Side-chain substitutions in a minibinder against the ribonuclease P protein

The target was the protein component of ribonuclease P from Erysipelotrichia: MKKELRVKTNEEFQKIITCGKCKTSHSFVMCYYPTEKERDRIGISVGKKIGNAVIRNKVKRQVRMMVQQSCNFKTGYDYIFIVRTNYLKFDYQKNKNDLSRLYNSVYNR

The starting design was a helical minibinder of 84 residues: DEEEEALDELITLVEMIAVINEFEEEDEDEEISQRNIFILLRNIARLVKRHPSVLKNVRALLKEFGLEEYWKLFAILLKLAFSQ

Here is the predicted structure of the unmutated complex.
Amino acid sequence: MKKELRVKTNEEFQKIITCGKCKTSHSFVMCYYPTEKERDRIGISVGKKIGNAVIRNKVKRQVRMMVQQSCNFKTGYDYIFIVRTNYLKFDYQKNKNDLSRLYNSVYNR
Amino acid sequence: DEEEEALDELITLVEMIAVINEFEEEDEDEEISQRNIFILLRNIARLVKRHPSVLKNVRALLKEFGLEEYWKLFAILLKLAFSQ
Repeated sequence: MKKELRVKTNEEFQKIITCGKCKTSHSFVMCYYPTEKERDRIGISVGKKIGNAVIRNKVKRQVRMMVQQSCNFKTGYDYIFIVRTNYLKFDYQKNKNDLSRLYNSVYNR
Repeated sequence: DEEEEALDELITLVEMIAVINEFEEEDEDEEISQRNIFILLRNIARLVKRHPSVLKNVRALLKEFGLEEYWKLFAILLKLAFSQ
């Protein structure tokens, strides 16, 4: 995922979480907030409750892959995906389908 | 079911607080993080006012996410929510 497509700072993360709207699924909380930039940005948060650093980095890589496969970056919003502990109960494909359904619920064509 | 939806909303708000709490380790941003945690705790208090049955879950959830230190502030915000 290109650097300009990432939410970069803690302040930006917090703005989206507190000022945006949120939708939930079994594996994710997705918060979204309007952007004035030409392209959407996406941030991924994997908290300490998910696991140790090895597990968290693996999960973050998996979710980045899901985002690249499911998101078009032209919806007019910035997004934060917060990974829930239920993520660990499901395989990659089920979590990818879950993320895709959440994302598409905001942006319908 | 209405109670199940309210519980999920509570869990979601606690998850959001946990994310922001992990950012507050950095000195310069502590004030911003604490303000945002206050806002989210106030949203939990408003949720409890709308759905009192979830109150029994709040302290346990805060503890589960390592946020029990916010219980006293939440209790104050809850009292304020019911006074309005």

The site on the target included a helix bearing Asn10, Glu11, Phe13, Gln14, Ile17 and Thr18, strands bearing Cys22, Thr24, Val29, Cys31, Ser45 and Ile82, and the basic residues Lys48, Lys49 and Arg84. All structures and effects on binding described here were computed predictions, not measurements. Each variant was built on and compared with the baseline, the best design up to that point.

The first variant combined Glu64Arg and Phe65Val in the binder's third helix. Both original residues lay against target Lys49, with Glu64 forming a salt bridge. With this pair present, the binder's predicted hold loosened greatly, and no reliable binding arrangement emerged. Placing a positive arginine beside a lysine probably turned attraction into repulsion, although the smaller valine may have contributed.

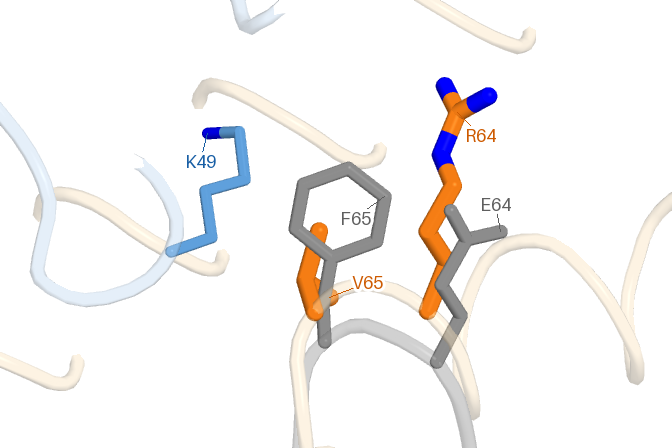
Glu64Arg and Phe65Val beside target Lys49, with old side chains in gray, new ones in orange and target residues in blue. Only one of the repeated predictions is pictured each time, with dashes for its possible hydrogen bonds; a bond that most other predictions lack is treated as absent in the text.

Ile20Ser and Asn36Arg came next. Ile20, in the binder's first helix, rested on target Gln14, while Asn36, in its second, hydrogen-bonded to Gln14 and touched Thr18. Modelled recognition deteriorated sharply, leaving the binder's position uncertain. Serine may have offered too little nonpolar surface, or arginine may have crowded the target helix.

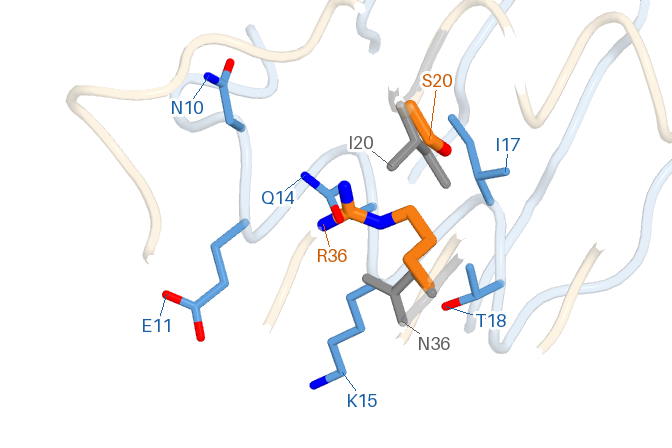
Ile20Ser and Asn36Arg, laid onto the baseline's pose, near target Gln14, Ile17 and Thr18.

Ile11Leu altered a binder residue that only grazed target Arg84, and the accompanying Leu40Tyr replaced one that sat on Thr18. Together they pushed predicted binding downward. Tyr40 hydrogen-bonded to the target backbone at Ile17, and new hydrogen bonds appeared at target Arg84 and Thr85. However, binder Thr12 and Met16 lost packing against the target's strands, which the polar gains apparently did not repay.

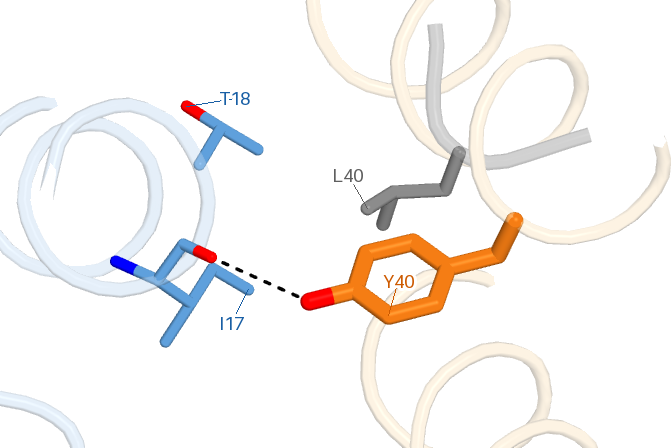
Leu40Tyr beside target Ile17 and Thr18.

Ile20Tyr, Ile32Tyr and Leu40Ser replaced the binder's aliphatic contacts with target Gln14, Glu11 and Thr18, respectively. This variant was predicted to bind far worse and could not be placed with confidence. The aromatic rings may have been too bulky for the seam between the helices, while serine removed nonpolar surface.

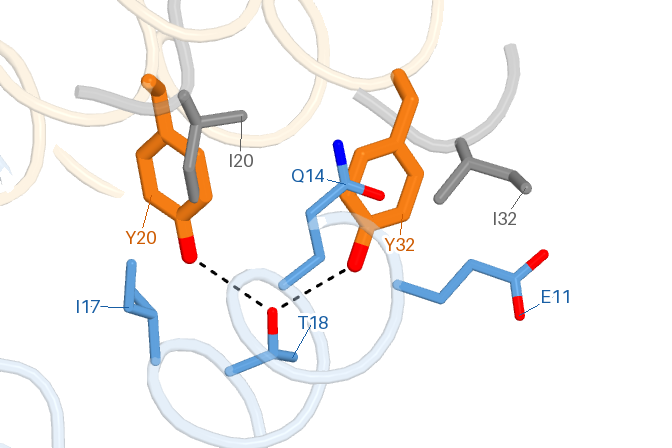
Ile20Tyr and Ile32Tyr near target Glu11, Gln14, Ile17 and Thr18.

Glu22Asp was paired with Phe65Trp. Binder Glu22 touched target Gly47 and Lys48 and hydrogen-bonded to the Lys48 backbone, while Phe65 leaned on Lys49. With both changes, the predicted grip held about steady, and the baseline stayed. The shorter aspartate kept only its packing against Lys48, and tryptophan still covered Lys49, suggesting some latitude at this edge.

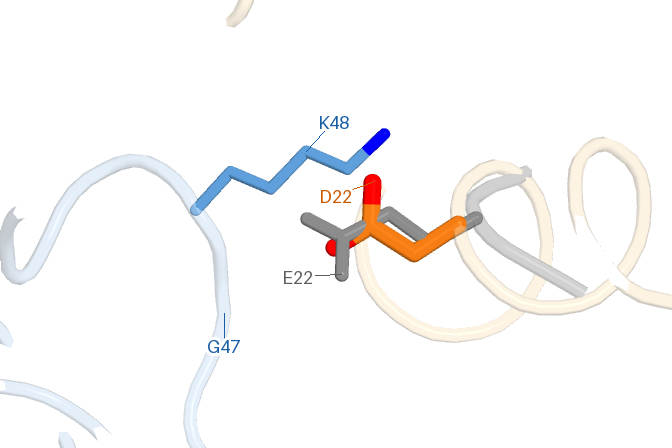
Glu22Asp beside target Gly47 and Lys48.

Met16Tyr and Ile20Phe put rings on the binder's first helix, where methionine had touched target Ile17 and Cys22 and isoleucine had touched Gln14. Predicted recognition deteriorated severely, with no dependable model of the complex. Rigid rings on successive turns may not have fitted around target Ile17.

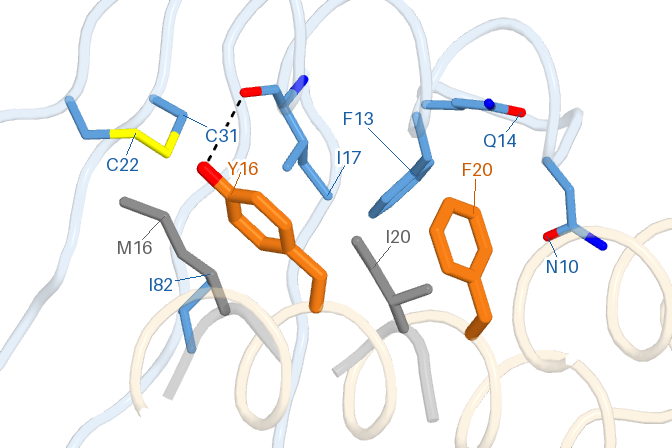
Met16Tyr and Ile20Phe among target Phe13, Gln14, Ile17 and Cys22.

Glu15Gln, Ser33Asn and Leu40Lys changed the binder residues that formed a salt bridge with target Arg84, hydrogen-bonded to Gln14 and rested on Thr18, respectively. They drove computed binding steeply downward, and the binder found no convincing position. Removing an acid and adding a lysine plausibly suited this basic target poorly, though no single change was isolated.

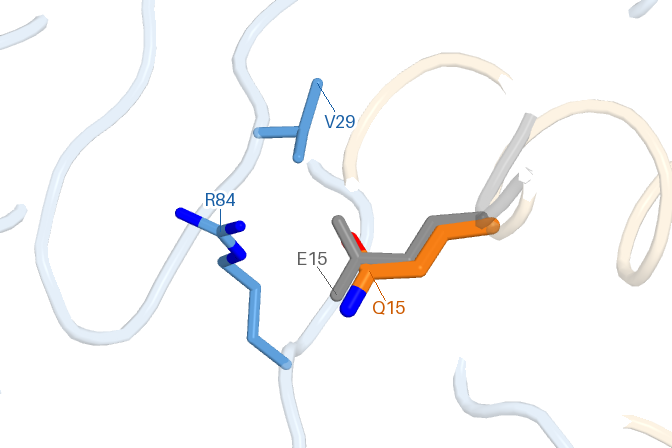
Glu15Gln, laid onto the baseline's pose, near target Val29 and Arg84.

Met16Arg was tried with Glu24Leu. Binder Met16 lay against target Ile17 and Cys22, whereas Glu24 had no consistent target contact. The variant was predicted to bind better and became the baseline. Arg16 kept methionine's contacts, reached Cys31 and hydrogen-bonded to the target backbone at Ile17, Thr18 and Gly20. Binder Ile20 and Ile39 also gained packing on Ile17 and Thr18, respectively. Arginine's flexible stem can cover nonpolar surface while its tip meets the carbonyls exposed at a helix end. That was the likelier explanation, since Leu24 stayed off the target, but the pair was never separated.

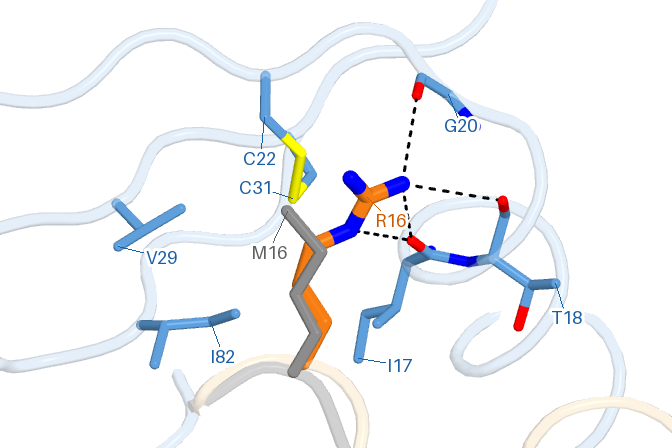
Met16Arg among target Ile17, Thr18, Gly20, Cys22 and Cys31.

Asp27Gly and Glu28Ala removed acids from the loop after the binder's first helix. Asp27 had no lasting target contact, and Glu28 just brushed target Asn10. The modelled hold tightened, and both substitutions were carried forward. Ala28 settled against Asn10 and Gly27 remained clear of the target, while binder Val19 lost contact with Ser45. A more flexible, less charged loop may have fitted better, but the contacts explained little.

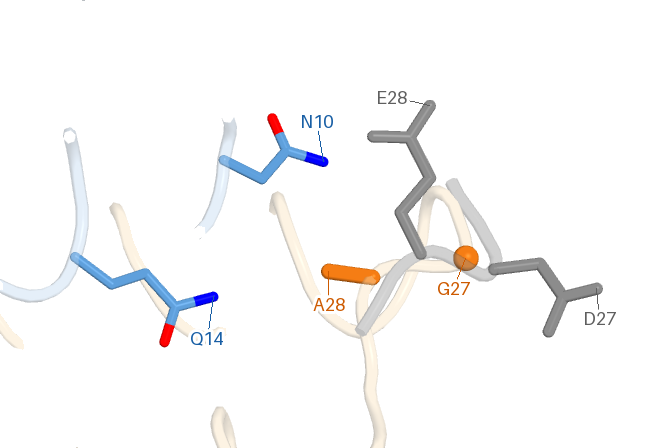
Asp27Gly and Glu28Ala near target Asn10 and Gln14.

Arg16Leu, Ala28Leu and Asn36Gln followed. In the baseline, Arg16 bonded to the target backbone around Ile17, Ala28 touched Asn10, and Asn36 met Gln14 and Thr18. Predicted recognition deteriorated markedly, and the binder shifted. Leu16 touched only Ile17, Leu28 scarcely reached Asn10, and Gln36 hydrogen-bonded to Thr18 instead of Gln14. Binder Val19 and Ile20 also slipped off Ile17. Leucine cannot make arginine's side-chain hydrogen bonds, which was probably part of the cost.

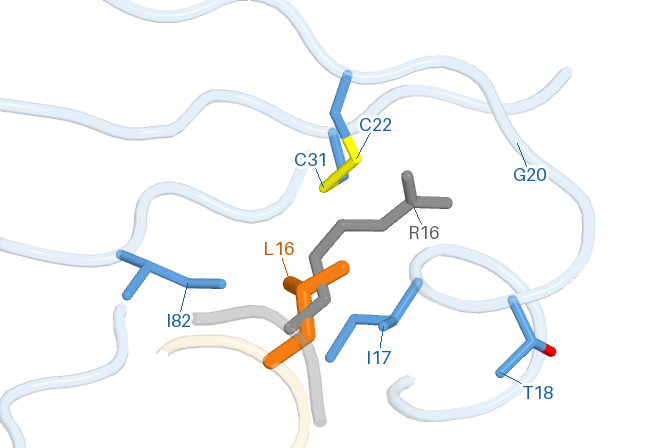
Arg16Leu among target Ile17, Thr18, Gly20 and Cys22.

Phe23Gln, Asn36His and Phe65Asp were made together. Binder Phe23 covered target Asn10, Phe13 and Gln14, Asn36 met Gln14 and Thr18, and Phe65 touched Lys49. Computed binding moved essentially nowhere, so the baseline stood. Gln23 hydrogen-bonded to Asn10 and Gln14, His36 bonded to the Gln14 backbone, and Asp65 formed a salt bridge with Lys49. Polar contacts apparently made up for the lost aromatic packing.

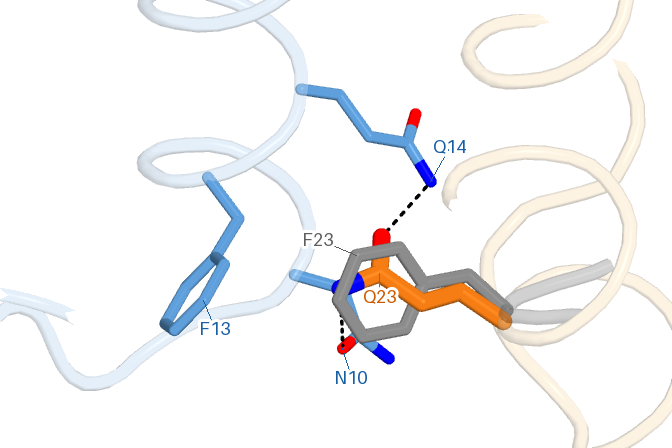
Phe23Gln beside target Asn10, Phe13 and Gln14.

Thr12Tyr replaced the binder's contact with target Thr24 and Val29, and Arg16Tyr replaced the side chain reaching between Ile17 and Cys22. This variant was expected to bind much worse, and its placement was unreliable. Tyrosine at 16 had now appeared in two such variants, hinting at a poor fit, though Tyr12 could also have clashed.

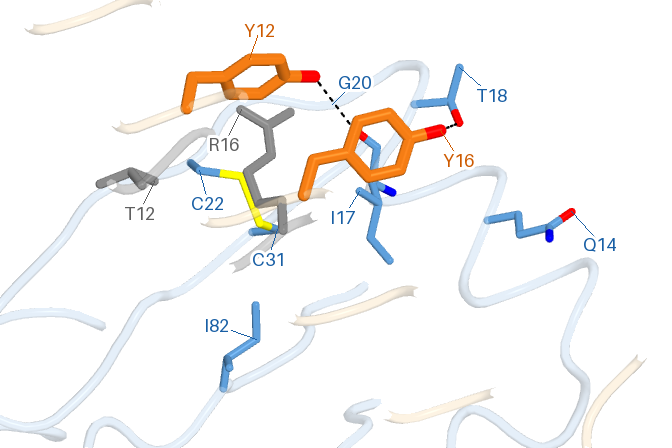
Thr12Tyr and Arg16Tyr near target Ile17, Cys22 and Cys31.

Thr12Val, Glu22Asp and Ile32Thr altered the binder's contacts with target Thr24 and Val29, with Gly47 and Lys48, and with Glu11, respectively. The predicted hold remained about the same, and none was kept. Val12 retained Val29, Asp22 retained Lys48, and Thr32 only skimmed Gln14. Added packing of binder Glu15 on Arg84 and Val19 on Ser45 may have offset the losses.

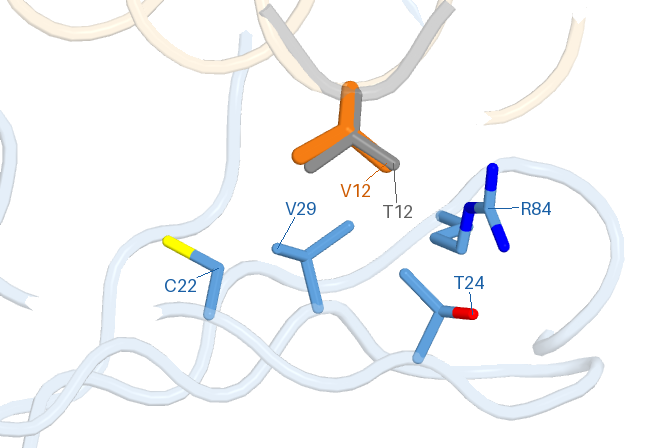
Thr12Val near target Thr24 and Val29.

Asp8Gln and Val19Asn changed a binder residue hydrogen-bonded to target Thr24 and another nestled against Ile17 and Ile82. Modelled recognition deteriorated greatly. Gln8 barely reached Arg84, Asn19 hydrogen-bonded to Ser45 but left Ile17, and binder Glu22 moved from Gly47 and Lys48 to Phe13 and Ser45. An amide likely suited the hydrophobic patch poorly, although losing the acid at 8 may also have mattered.

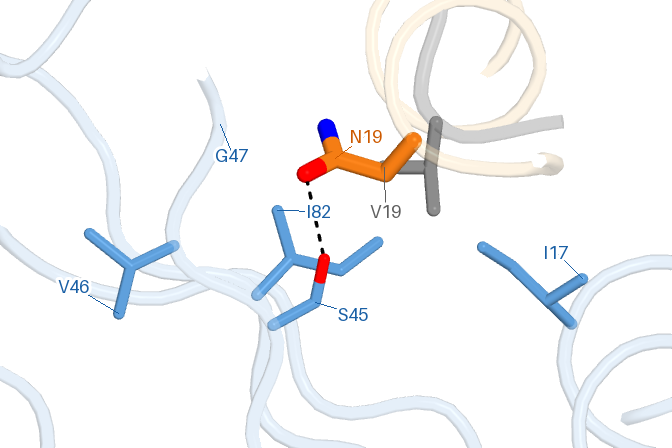
Val19Asn among target Ile17, Ser45 and Ile82.

Ile20Asn and Ile32Asn replaced binder isoleucines lying against target Gln14 and Ile17, and against Glu11, respectively. They pushed predicted binding far downward, and no credible arrangement was found. Because threonine had been tolerated at 32, the loss of nonpolar packing at 20 was the stronger suspect.

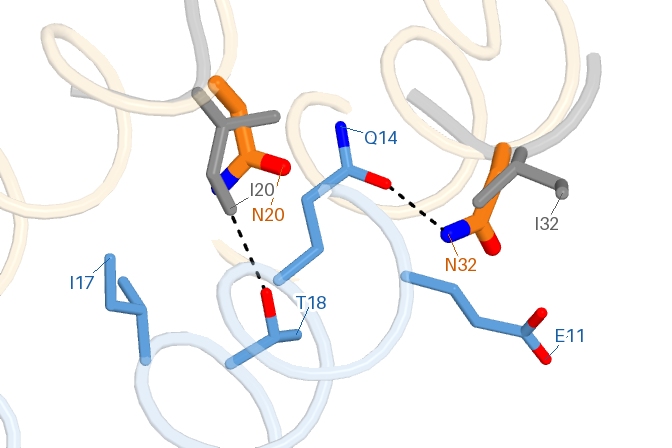
Ile20Asn and Ile32Asn near target Glu11, Gln14 and Ile17.

Ile20Val and Glu22Asp shortened the binder side chains touching target Gln14 and Ile17, and Gly47 and Lys48, respectively. The variant was predicted to bind worse. Val20 no longer reached Ile17, and Asp22 only grazed its partners. Since Glu22Asp had appeared in two neutral variants, isoleucine's extra carbon probably mattered.

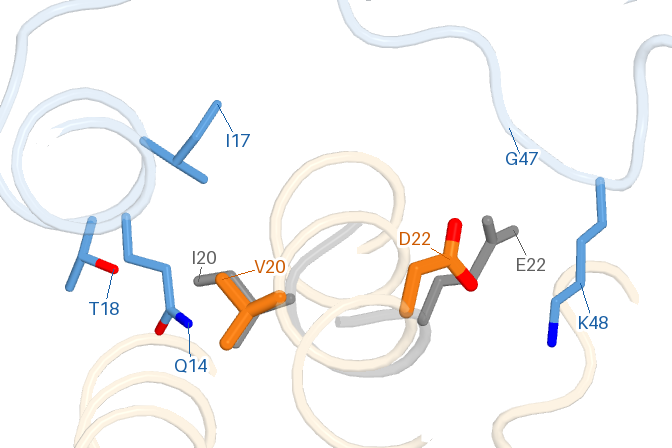
Ile20Val and Glu22Asp near target Gln14, Ile17, Gly47 and Lys48.

Phe23Leu and Leu40Trp changed the binder residue covering target Asn10, Phe13 and Gln14 and the one beside Thr18. The computed hold loosened substantially. Leu23 lost Phe13 without adding a hydrogen bond, while Trp40 sat on Thr18. Binder Glu15 lost its salt bridge to Arg84, and Arg16 its bond to the Thr18 backbone, so the bulky tryptophan may have disturbed the wider fit.

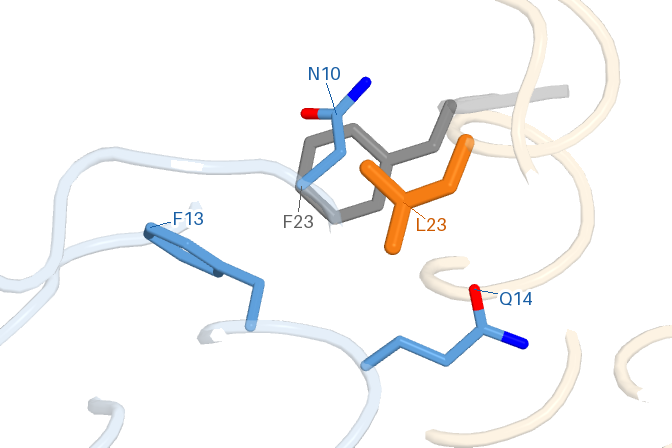
Phe23Leu beside target Asn10, Phe13 and Gln14.

Val19Ala, Phe23Thr and Ser33Thr were combined. Binder Val19 touched target Ile17 and Ile82, Phe23 covered Asn10, Phe13 and Gln14, and Ser33 hydrogen-bonded to Gln14. Predicted recognition improved, and all three entered the baseline. Ala19 kept Ile82, Thr23 retained Asn10 and Phe13 while hydrogen-bonding to Gln14, and Thr33 added packing to its Gln14 bond. The backbone of binder Glu26 also bonded to Asn10, although Arg16 lost its bond to Gly20. Smaller side chains at 19 and 23 may have allowed a closer approach, but no substitution could be credited alone.

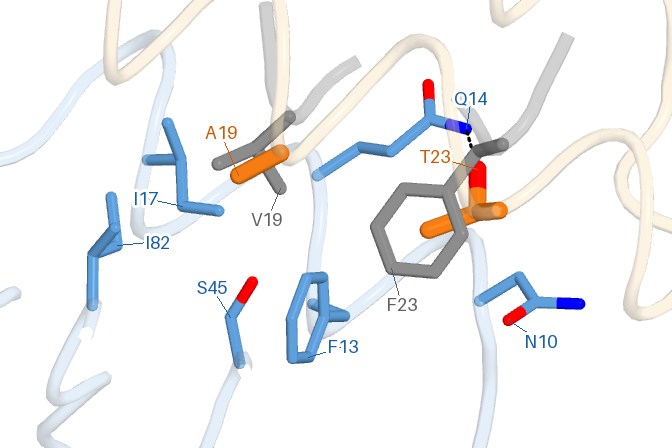
Val19Ala and Phe23Thr near target Asn10, Phe13, Gln14 and Ile82.

That variant was the best overall, with a confidently modelled interface and far better predicted binding than the start. It carried Met16Arg, Val19Ala, Phe23Thr, Glu24Leu, Asp27Gly, Glu28Ala and Ser33Thr.

Its sequence was: DEEEEALDELITLVERIAAINETLEEGADEEITQRNIFILLRNIARLVKRHPSVLKNVRALLKEFGLEEYWKLFAILLKLAFSQ

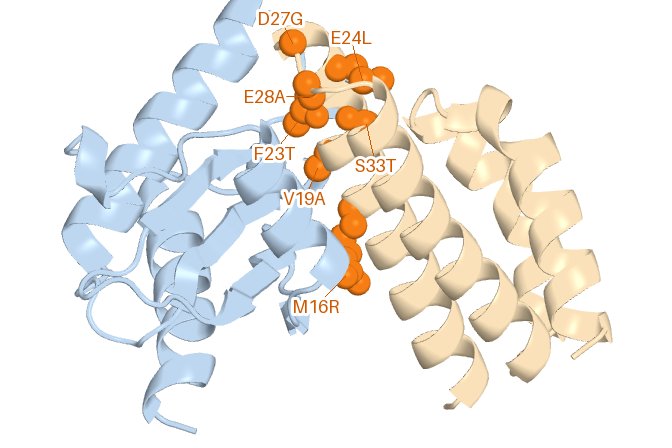
The final complex, with the target in pale blue, the binder in pale orange and side chains that differ from the start as orange spheres.

The predictions favored an interface centered on target Gln14 and Ile17, with the caveat that substitutions were always tested in groups. On the binder, they favored arginine at 16 for both packing and backbone hydrogen bonding, a small nonpolar residue at 19 against target Ile82, and isoleucine at 20. Compact hydrogen-bonding side chains at 23, 33 and 36 suited target Gln14, and small loop residues at 27 and 28 suited the approach to Asn10. Acids at binder positions 15, 22 and 64 complemented target Arg84, Lys48 and Lys49, while position 65 accepted an aromatic or an acid. The predictions argued against rings at binder positions 12, 16 and 20, polar residues at 19 and 20, a positive charge facing target Lys49, and the replacements tried for binder Leu40.